Biochemist: Which surface of the target does this antibody Fv cover?

Structural biologist: A helical face of a bacterial ferredoxin, rich in glutamate and arginine. The light-chain loops and the third heavy-chain loop meet it. None of these binders has been made or assayed, so structures and outcomes alike are predictions.

Biochemist: I number each chain sequentially. The target is: MSDHNMNECIDNCIKCAVVCVETVKHCLTKGGQHASPEHIGLLQTCADICTVSANAMLRGIEGHKVTCGACAEICRQCAEACERMGDDEAMRRCAEACRRCAESCAQMASM

The starting Fv is: VH: QVQLVQSGPEVKKPGTSMKISCKASGFIFTKYVMQWVRQARGQRLEWIGWINAGSGETNYAQKFQERVTITRDMSTSTAYMELSSLRSEDTAVYYCAARRVFRRYFEYWGQGTLVTVSS VL: DIQMTQSPSSLSASVGDRVTITCRASQSIEYAVNWYQQKPGRAPKLLIYAADFLQSGVPSRFSGSGSGTDFTLTISSLQPEDFATYYCQQYISIPWTFGQGTKLEIK

Here is the predicted structure of the unmutated complex.
Amino acid sequence: MSDHNMNECIDNCIKCAVVCVETVKHCLTKGGQHASPEHIGLLQTCADICTVSANAMLRGIEGHKVTCGACAEICRQCAEACERMGDDEAMRRCAEACRRCAESCAQMASM
Amino acid sequence: QVQLVQSGPEVKKPGTSMKISCKASGFIFTKYVMQWVRQARGQRLEWIGWINAGSGETNYAQKFQERVTITRDMSTSTAYMELSSLRSEDTAVYYCAARRVFRRYFEYWGQGTLVTVSS
Amino acid sequence: DIQMTQSPSSLSASVGDRVTITCRASQSIEYAVNWYQQKPGRAPKLLIYAADFLQSGVPSRFSGSGSGTDFTLTISSLQPEDFATYYCQQYISIPWTFGQGTKLEIK
Repeated sequence: MSDHNMNECIDNCIKCAVVCVETVKHCLTKGGQHASPEHIGLLQTCADICTVSANAMLRGIEGHKVTCGACAEICRQCAEACERMGDDEAMRRCAEACRRCAESCAQMASM
Repeated sequence: QVQLVQSGPEVKKPGTSMKISCKASGFIFTKYVMQWVRQARGQRLEWIGWINAGSGETNYAQKFQERVTITRDMSTSTAYMELSSLRSEDTAVYYCAARRVFRRYFEYWGQGTLVTVSS
Repeated sequence: DIQMTQSPSSLSASVGDRVTITCRASQSIEYAVNWYQQKPGRAPKLLIYAADFLQSGVPSRFSGSGSGTDFTLTISSLQPEDFATYYCQQYISIPWTFGQGTKLEIK
């Protein structure tokens, strides 16, 4: 249970970090509400916490529950922000990566 | 467990209509979009349309727009697809599928319903 | 309508082989492609969504890549249960369209 679920969570975090970085580029190119300091900052923070969470799990430290908890919450907020941006495929893709990561990180944090 | 259970196979004459049901269980029906796809023997899958089970909003492929009606019954968690003015080329297996509103992939699939249109 | 063209239409492979299937869209669809596996008499099963997201419960030997117009499904080490027909499907615009399929057969 934990090895398979943890490996899936690690993969989700790595994927989410990559997608968030790609999404910053998209949003800065699109401008307007997409490029607001709040939205860009949230995307960047999400990428950072996902990377930290993945690394903590890979290192095998017990502290990963703390970082997974933070990752789950930040990813949830990031997903909600992306969903508010309307019918934009890059936003939908980012929200999906963030929600998938948030769900698996929440499971890891509660273990 | 999530299940999409479709009505049984049908044999129809050209010019008539058919209506397939798809009963959903194991998820909150009104949070899902119910989709319809068909596949003739040896052919690619072909998207027909969808209905948002909560709002009732529909969208149809233009090819089917004048012949298809997709509906749902929230009290029985059932989606329906009716295709009128049947032709022999409508012979296919018809699938229902379900997805969350924000997702753009067919997460759950029904078992398929064979509809044969022959004179 | 956006046309999805798969290559090859069929291929034969042995258990353990690395298999690559490609899909080309007639115009840019960004990342808006899904991959499905279908066995005879069965409904399709989702493998990959949004170009390279692995669906939960799908073995990690499956992967997707690409963006824009060119997309790839890869099976890193073919297993007996992987002999099936594979379809790509775009969802950037209505009507959502599928590729013609790639039939993967045992050699």

Is a gain, a loss or no difference predicted from heavy-chain F106->L / light-chain Y31->H?

Structural biologist: A gain, and both carry into the baseline, the best design so far. Light-chain H31 rests against the target's R93, as the tyrosine does, while neither residue at heavy-chain 106 makes steady contact. Heavy-chain R103 loses its packing against the target's E96 but keeps their salt bridge. These contacts don't explain the improvement.

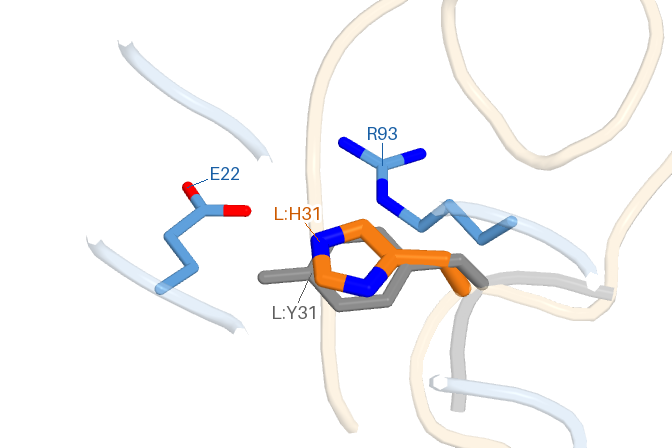
Light-chain Y31->H near the target's E22 and R93, with the old side chain gray, the new one orange and target residues blue. Only one of the repeated predictions is pictured each time, with dashes for its possible hydrogen bonds; the text counts only contacts that most of the models share.

Biochemist: Does heavy-chain R103->I / light-chain A50->P undermine the baseline's predicted binding?

Structural biologist: Yes, badly, leaving no reliable placement on the target. Isoleucine cannot form the arginine's salt bridge to the target's E96, and proline may distort the light-chain backbone that hydrogen-bonds to the target's R93. Either could be responsible.

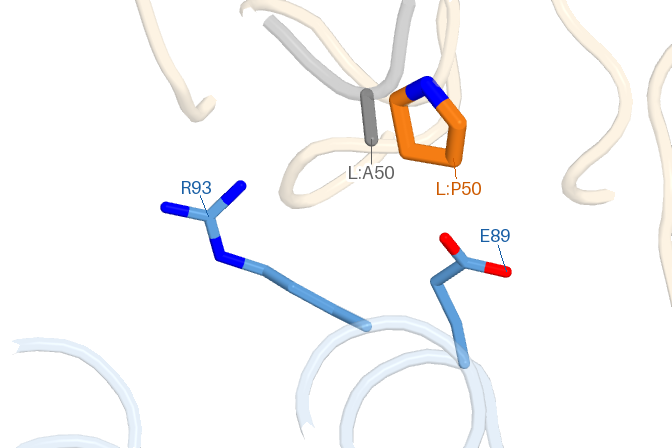
Light-chain A50->P near the target's E89 and R93.

Biochemist: In your opinion, does heavy-chain F102->M / light-chain H31->W / light-chain Y49->K push predicted affinity up or down?

Structural biologist: Far down, with the binding position uncertain. Light-chain Y49, a framework residue, hydrogen-bonds to the target's E96 and R100, and lysine might be repelled by that arginine. Tryptophan might crowd the target's R93. Heavy-chain F102 only grazes the target's R92, so has little contact to lose.

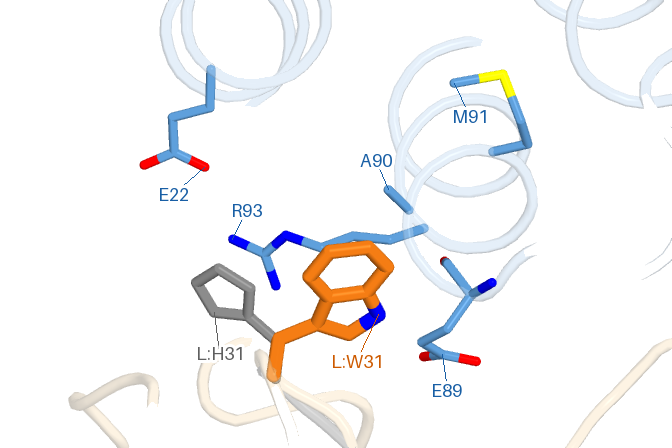
Light-chain H31->W, laid onto the baseline's pose, near the target's E22, E89 and R93.

Biochemist: Does heavy-chain F102->Y / heavy-chain R103->H / light-chain Y49->R strengthen the modelled hold?

Structural biologist: No, it is predicted to be much weaker, with no dependable complex. Histidine is shorter than arginine and mostly neutral, a poor substitute in the salt bridge to the target's E96. Light-chain 49 again brings positive charge near the target's R100. Both are suspects, though neither is isolated.

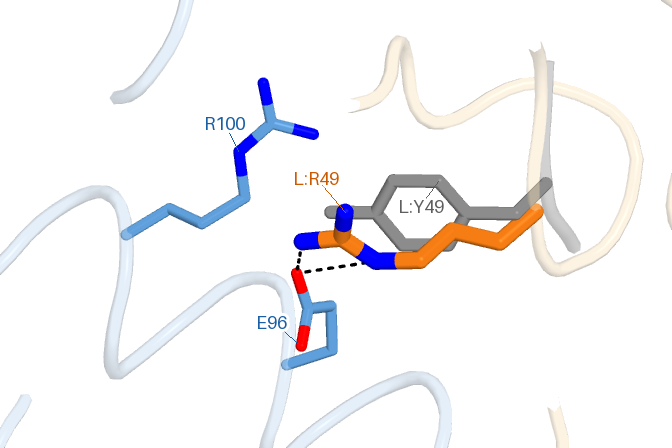
Light-chain Y49->R beside the target's E96 and R100.

Biochemist: Gain, loss or no difference from light-chain Y49->F / L54->E / Y91->V?

Structural biologist: Essentially no predicted difference, so the baseline stays. Light-chain F49 lies against the target's E96 but lacks the hydroxyl for hydrogen bonding. Light-chain 54 still bonds to the target's R100, since it uses its backbone. Valine gives up the tyrosine's hydrogen bond and packing with the target's E89, while light-chain E30 moves against that residue, perhaps compensating.

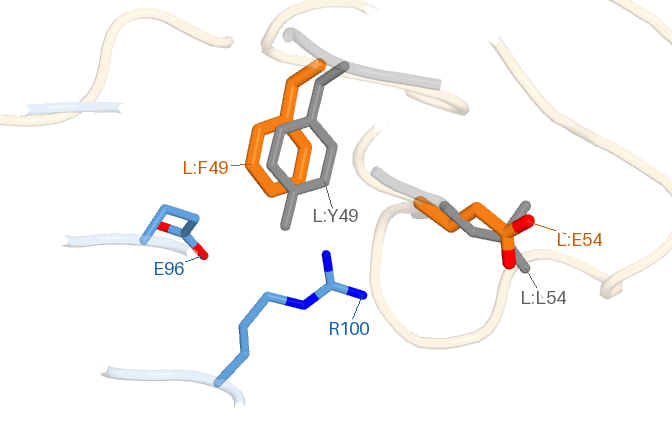
Light-chain Y49->F / L54->E near the target's E96 and R100.

Biochemist: Does heavy-chain F102->Y / light-chain Y49->F / light-chain Y91->P undermine the baseline?

Structural biologist: Yes, predicted binding falls. Heavy-chain Y102 merely brushes the target's E83 and R92, and light-chain F49 again keeps only its packing. Light-chain P91 loses the target's E89, and so does neighboring I92, suggesting that proline disturbs the loop.

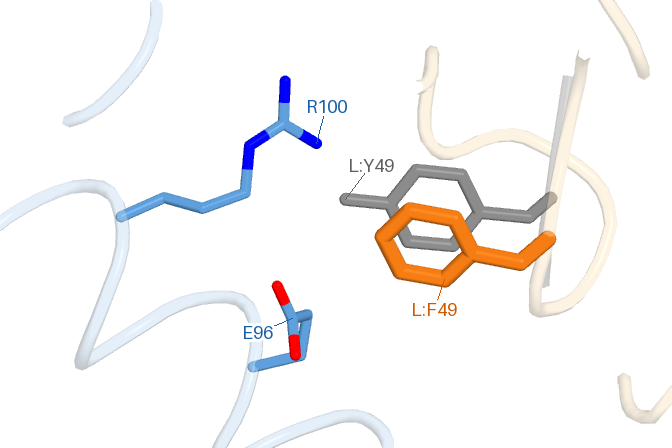
Light-chain Y49->F beside the target's E96 and R100.

Biochemist: Up or down with heavy-chain R104->K / light-chain Y49->F / light-chain Y91->W?

Structural biologist: Predicted affinity drops steeply, and no trustworthy pose emerges. In the baseline, heavy-chain R104 forms a salt bridge with the target's D87 and lies along its R92, despite their like charges. Lysine lacks arginine's flat end for stacking, and tryptophan may fit poorly beside the target's E89. Light-chain F49 seems less suspect, having appeared in a design that holds level.

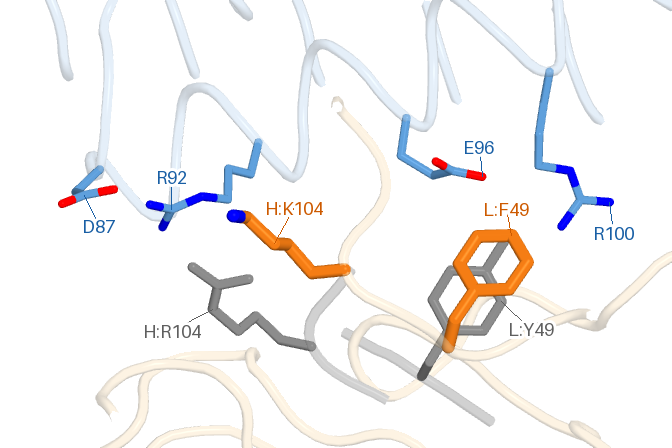
Light-chain Y49->F / heavy-chain R104->K with the target's D87, R92, E96 and R100.

Biochemist: Does heavy-chain R100->Q / F102->K / Y105->F strengthen the modelled hold?

Structural biologist: Yes, predicted binding improves, and this becomes the baseline. Heavy-chain K102 trades a glancing contact for a salt bridge with the target's E83, although it sits near the target's positive R99. Heavy-chain R103 regains its packing against the target's E96, while heavy-chain Q100 and F105 make no steady contact. The new charge pair plausibly helps, but the changes come together.

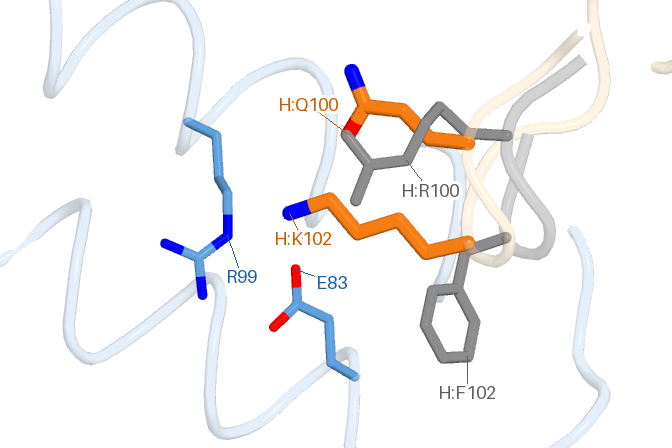
Heavy-chain F102->K / R100->Q with the target's E83 and R99.

Biochemist: Gain, loss or no difference from light-chain A50->G / D52->S / Y91->K?

Structural biologist: A large predicted loss, with no credible docking. Light-chain D52 forms salt bridges with the target's K15 and R93, which neutral serine cannot. Glycine may loosen the backbone bonded to that arginine, and lysine removes the ring lying against the target's E89.

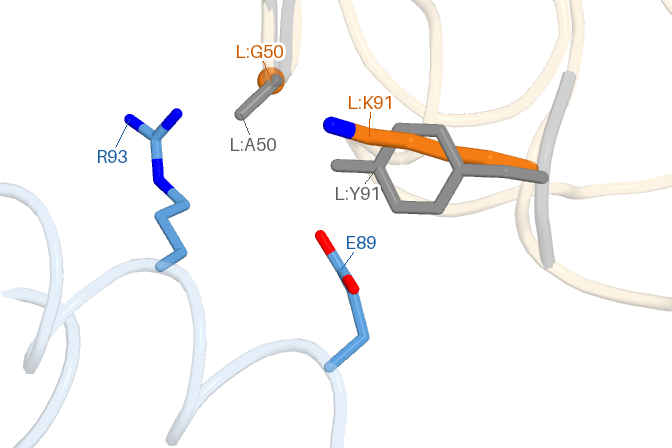
Light-chain Y91->K / A50->G, laid onto the baseline's pose, near the target's E89 and R93.

Biochemist: Does heavy-chain R104->Y / light-chain E30->Q / light-chain Y49->S undermine the baseline?

Structural biologist: No, it builds on the predicted binding, and all three carry forward. Heavy-chain Y104 lies against the target's R92 without the like charge, and neutral light-chain Q30 settles against the target's acidic E89. Both plausibly relieve repulsion.

Light-chain S49 gives up the tyrosine's contacts, so those appear dispensable, and it may make room for others. Heavy-chain F105 now meets the target's E96, heavy-chain R103 trades packing there for an added salt bridge to the target's E103, and light-chain S56 hydrogen-bonds to the target's E8.

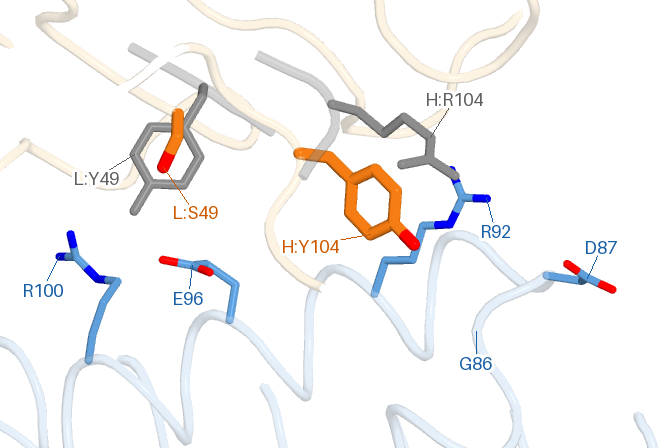
Heavy-chain R104->Y / light-chain Y49->S with the target's D87, R92, E96 and R100.

Biochemist: Which way does light-chain A32->F / D52->Y / F53->I push predicted affinity?

Structural biologist: Sharply down, with no settled pose. Light-chain F53 spreads across the target's K15, V19, R93, E96, A97 and R100, a patch isoleucine probably covers less well. Tyrosine removes the aspartate's charge, and phenylalanine may be too bulky where alanine meets the target's E89.

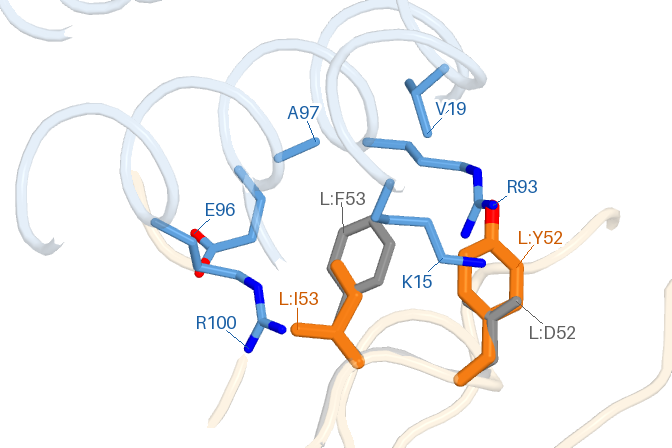
Light-chain F53->I / D52->Y, laid onto the baseline's pose, with target residues including K15, R93 and R100.

Biochemist: Does light-chain D52->Y / Y91->F strengthen the modelled hold?

Structural biologist: No, it is predicted to be far weaker, and the placement is unreliable. Neither the salt bridges to the target's K15 and R93 nor the hydroxyl bond to its E89 can form. Since an earlier design holds level without that hydroxyl, I suspect the missing aspartate more.

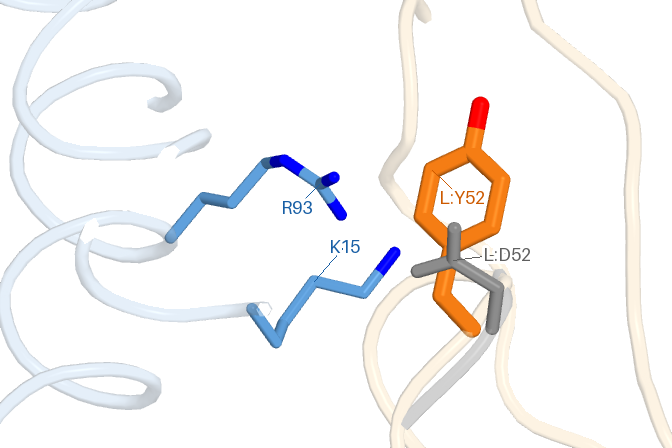
Light-chain D52->Y, laid onto the baseline's pose, beside the target's K15 and R93.

Biochemist: Gain, loss or no difference from heavy-chain R103->K / Y104->W?

Structural biologist: A predicted loss. Lysine keeps the salt bridge to the target's E96 but not to E103, perhaps because spanning both takes arginine's broader tip. Tryptophan still lies against the target's R92, with no new partner, and heavy-chain K102 comes close to the target's like-charged R99.

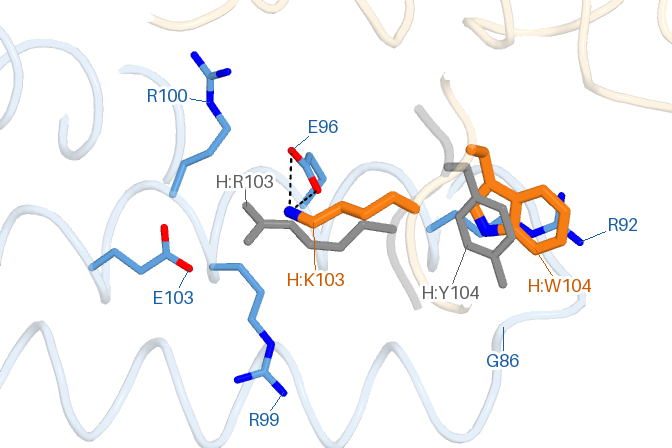
Heavy-chain R103->K / Y104->W with the target's R92, E96, R99 and E103.

Biochemist: Does light-chain Q30->K / D52->K / Y91->P undermine the baseline?

Structural biologist: Yes, severely in the prediction, which finds no convincing pose. Light-chain K52 reverses the charge facing the target's K15 and R93, probably turning attraction into repulsion. The other changes replace residues that both rest against the target's E89, so they may contribute.

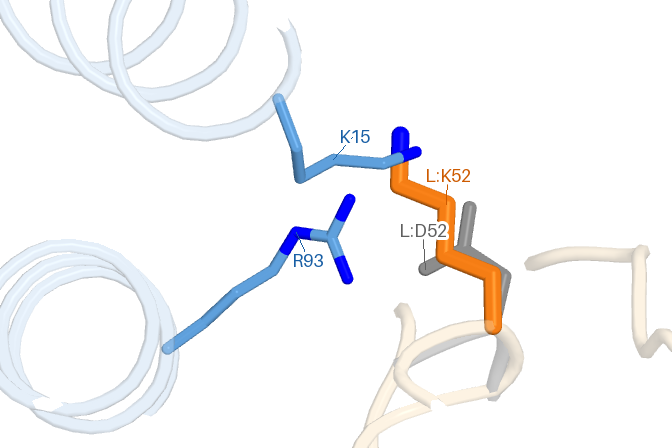
Light-chain D52->K, laid onto the baseline's pose, beside the target's K15 and R93.

Biochemist: What's your view of heavy-chain F105->L / light-chain Q55->Y / light-chain S56->L, up or down?

Structural biologist: Predicted affinity goes far down. Light-chain L56 cannot make serine's hydrogen bond to the target's E8, and light-chain Y91 loses its packing against the target's E89. Heavy-chain L105 still meets the target's E96, and light-chain 55 still only skims the target's R100. The contacts only partly explain so large a drop.

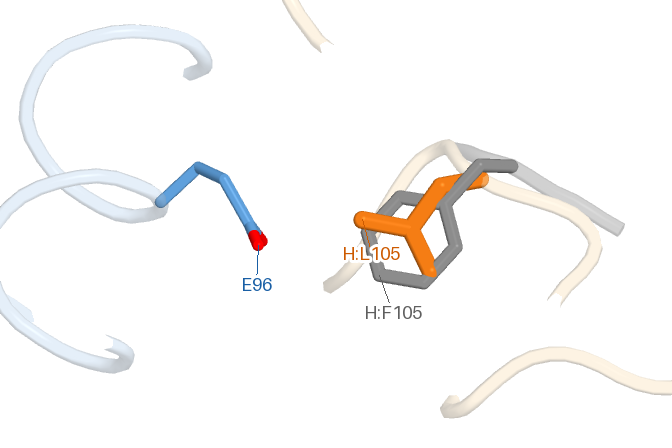
Heavy-chain F105->L beside the target's E96.

Biochemist: Which design is best overall?

Structural biologist: The one combining heavy-chain R100->Q / F102->K / R104->Y / Y105->F / F106->L with light-chain E30->Q / Y31->H / Y49->S. It is predicted to bind far better than the start, with a confidently modelled interface.

Its sequence is: VH: QVQLVQSGPEVKKPGTSMKISCKASGFIFTKYVMQWVRQARGQRLEWIGWINAGSGETNYAQKFQERVTITRDMSTSTAYMELSSLRSEDTAVYYCAARQVKRYFLEYWGQGTLVTVSS VL: DIQMTQSPSSLSASVGDRVTITCRASQSIQHAVNWYQQKPGRAPKLLISAADFLQSGVPSRFSGSGSGTDFTLTISSLQPEDFATYYCQQYISIPWTFGQGTKLEIK

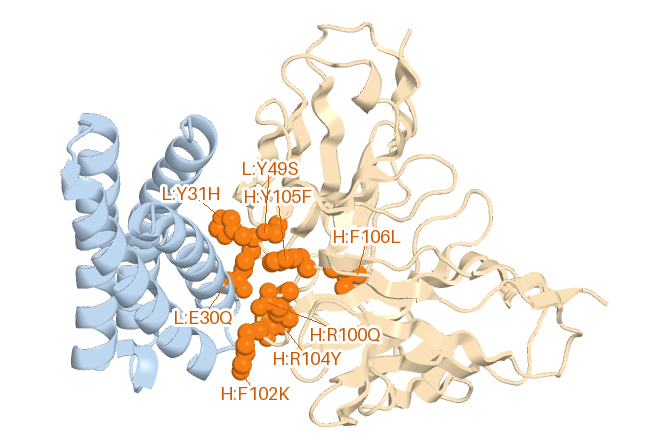
The whole final complex, with the target pale blue, the binder pale orange and side chains that differ from the start as orange spheres.

Biochemist: So what does this target want from a binder?

Structural biologist: The predictions favor matched charges around an aromatic contact, though every design combines changes, so individual roles are inferred. On the light chain, they favor aspartate at 52 for the target's K15 and R93, phenylalanine at 53 across the neighboring patch, and serine at 56 for the target's E8. Backbone at light-chain 50 and 54 bonds to the target's arginines, while light-chain Q30, A32 and Y91 surround the target's E89.

On the heavy chain, they favor lysine at 102 against the target's E83, arginine at 103 spanning its E96 and E103, tyrosine at 104 against its R92, and phenylalanine at 105 against its E96.

They disfavor designs that replace light-chain D52 or heavy-chain R103, put proline at light-chain 50 or 91, or bring positive charge to light-chain 49, where a small neutral residue appears to suffice.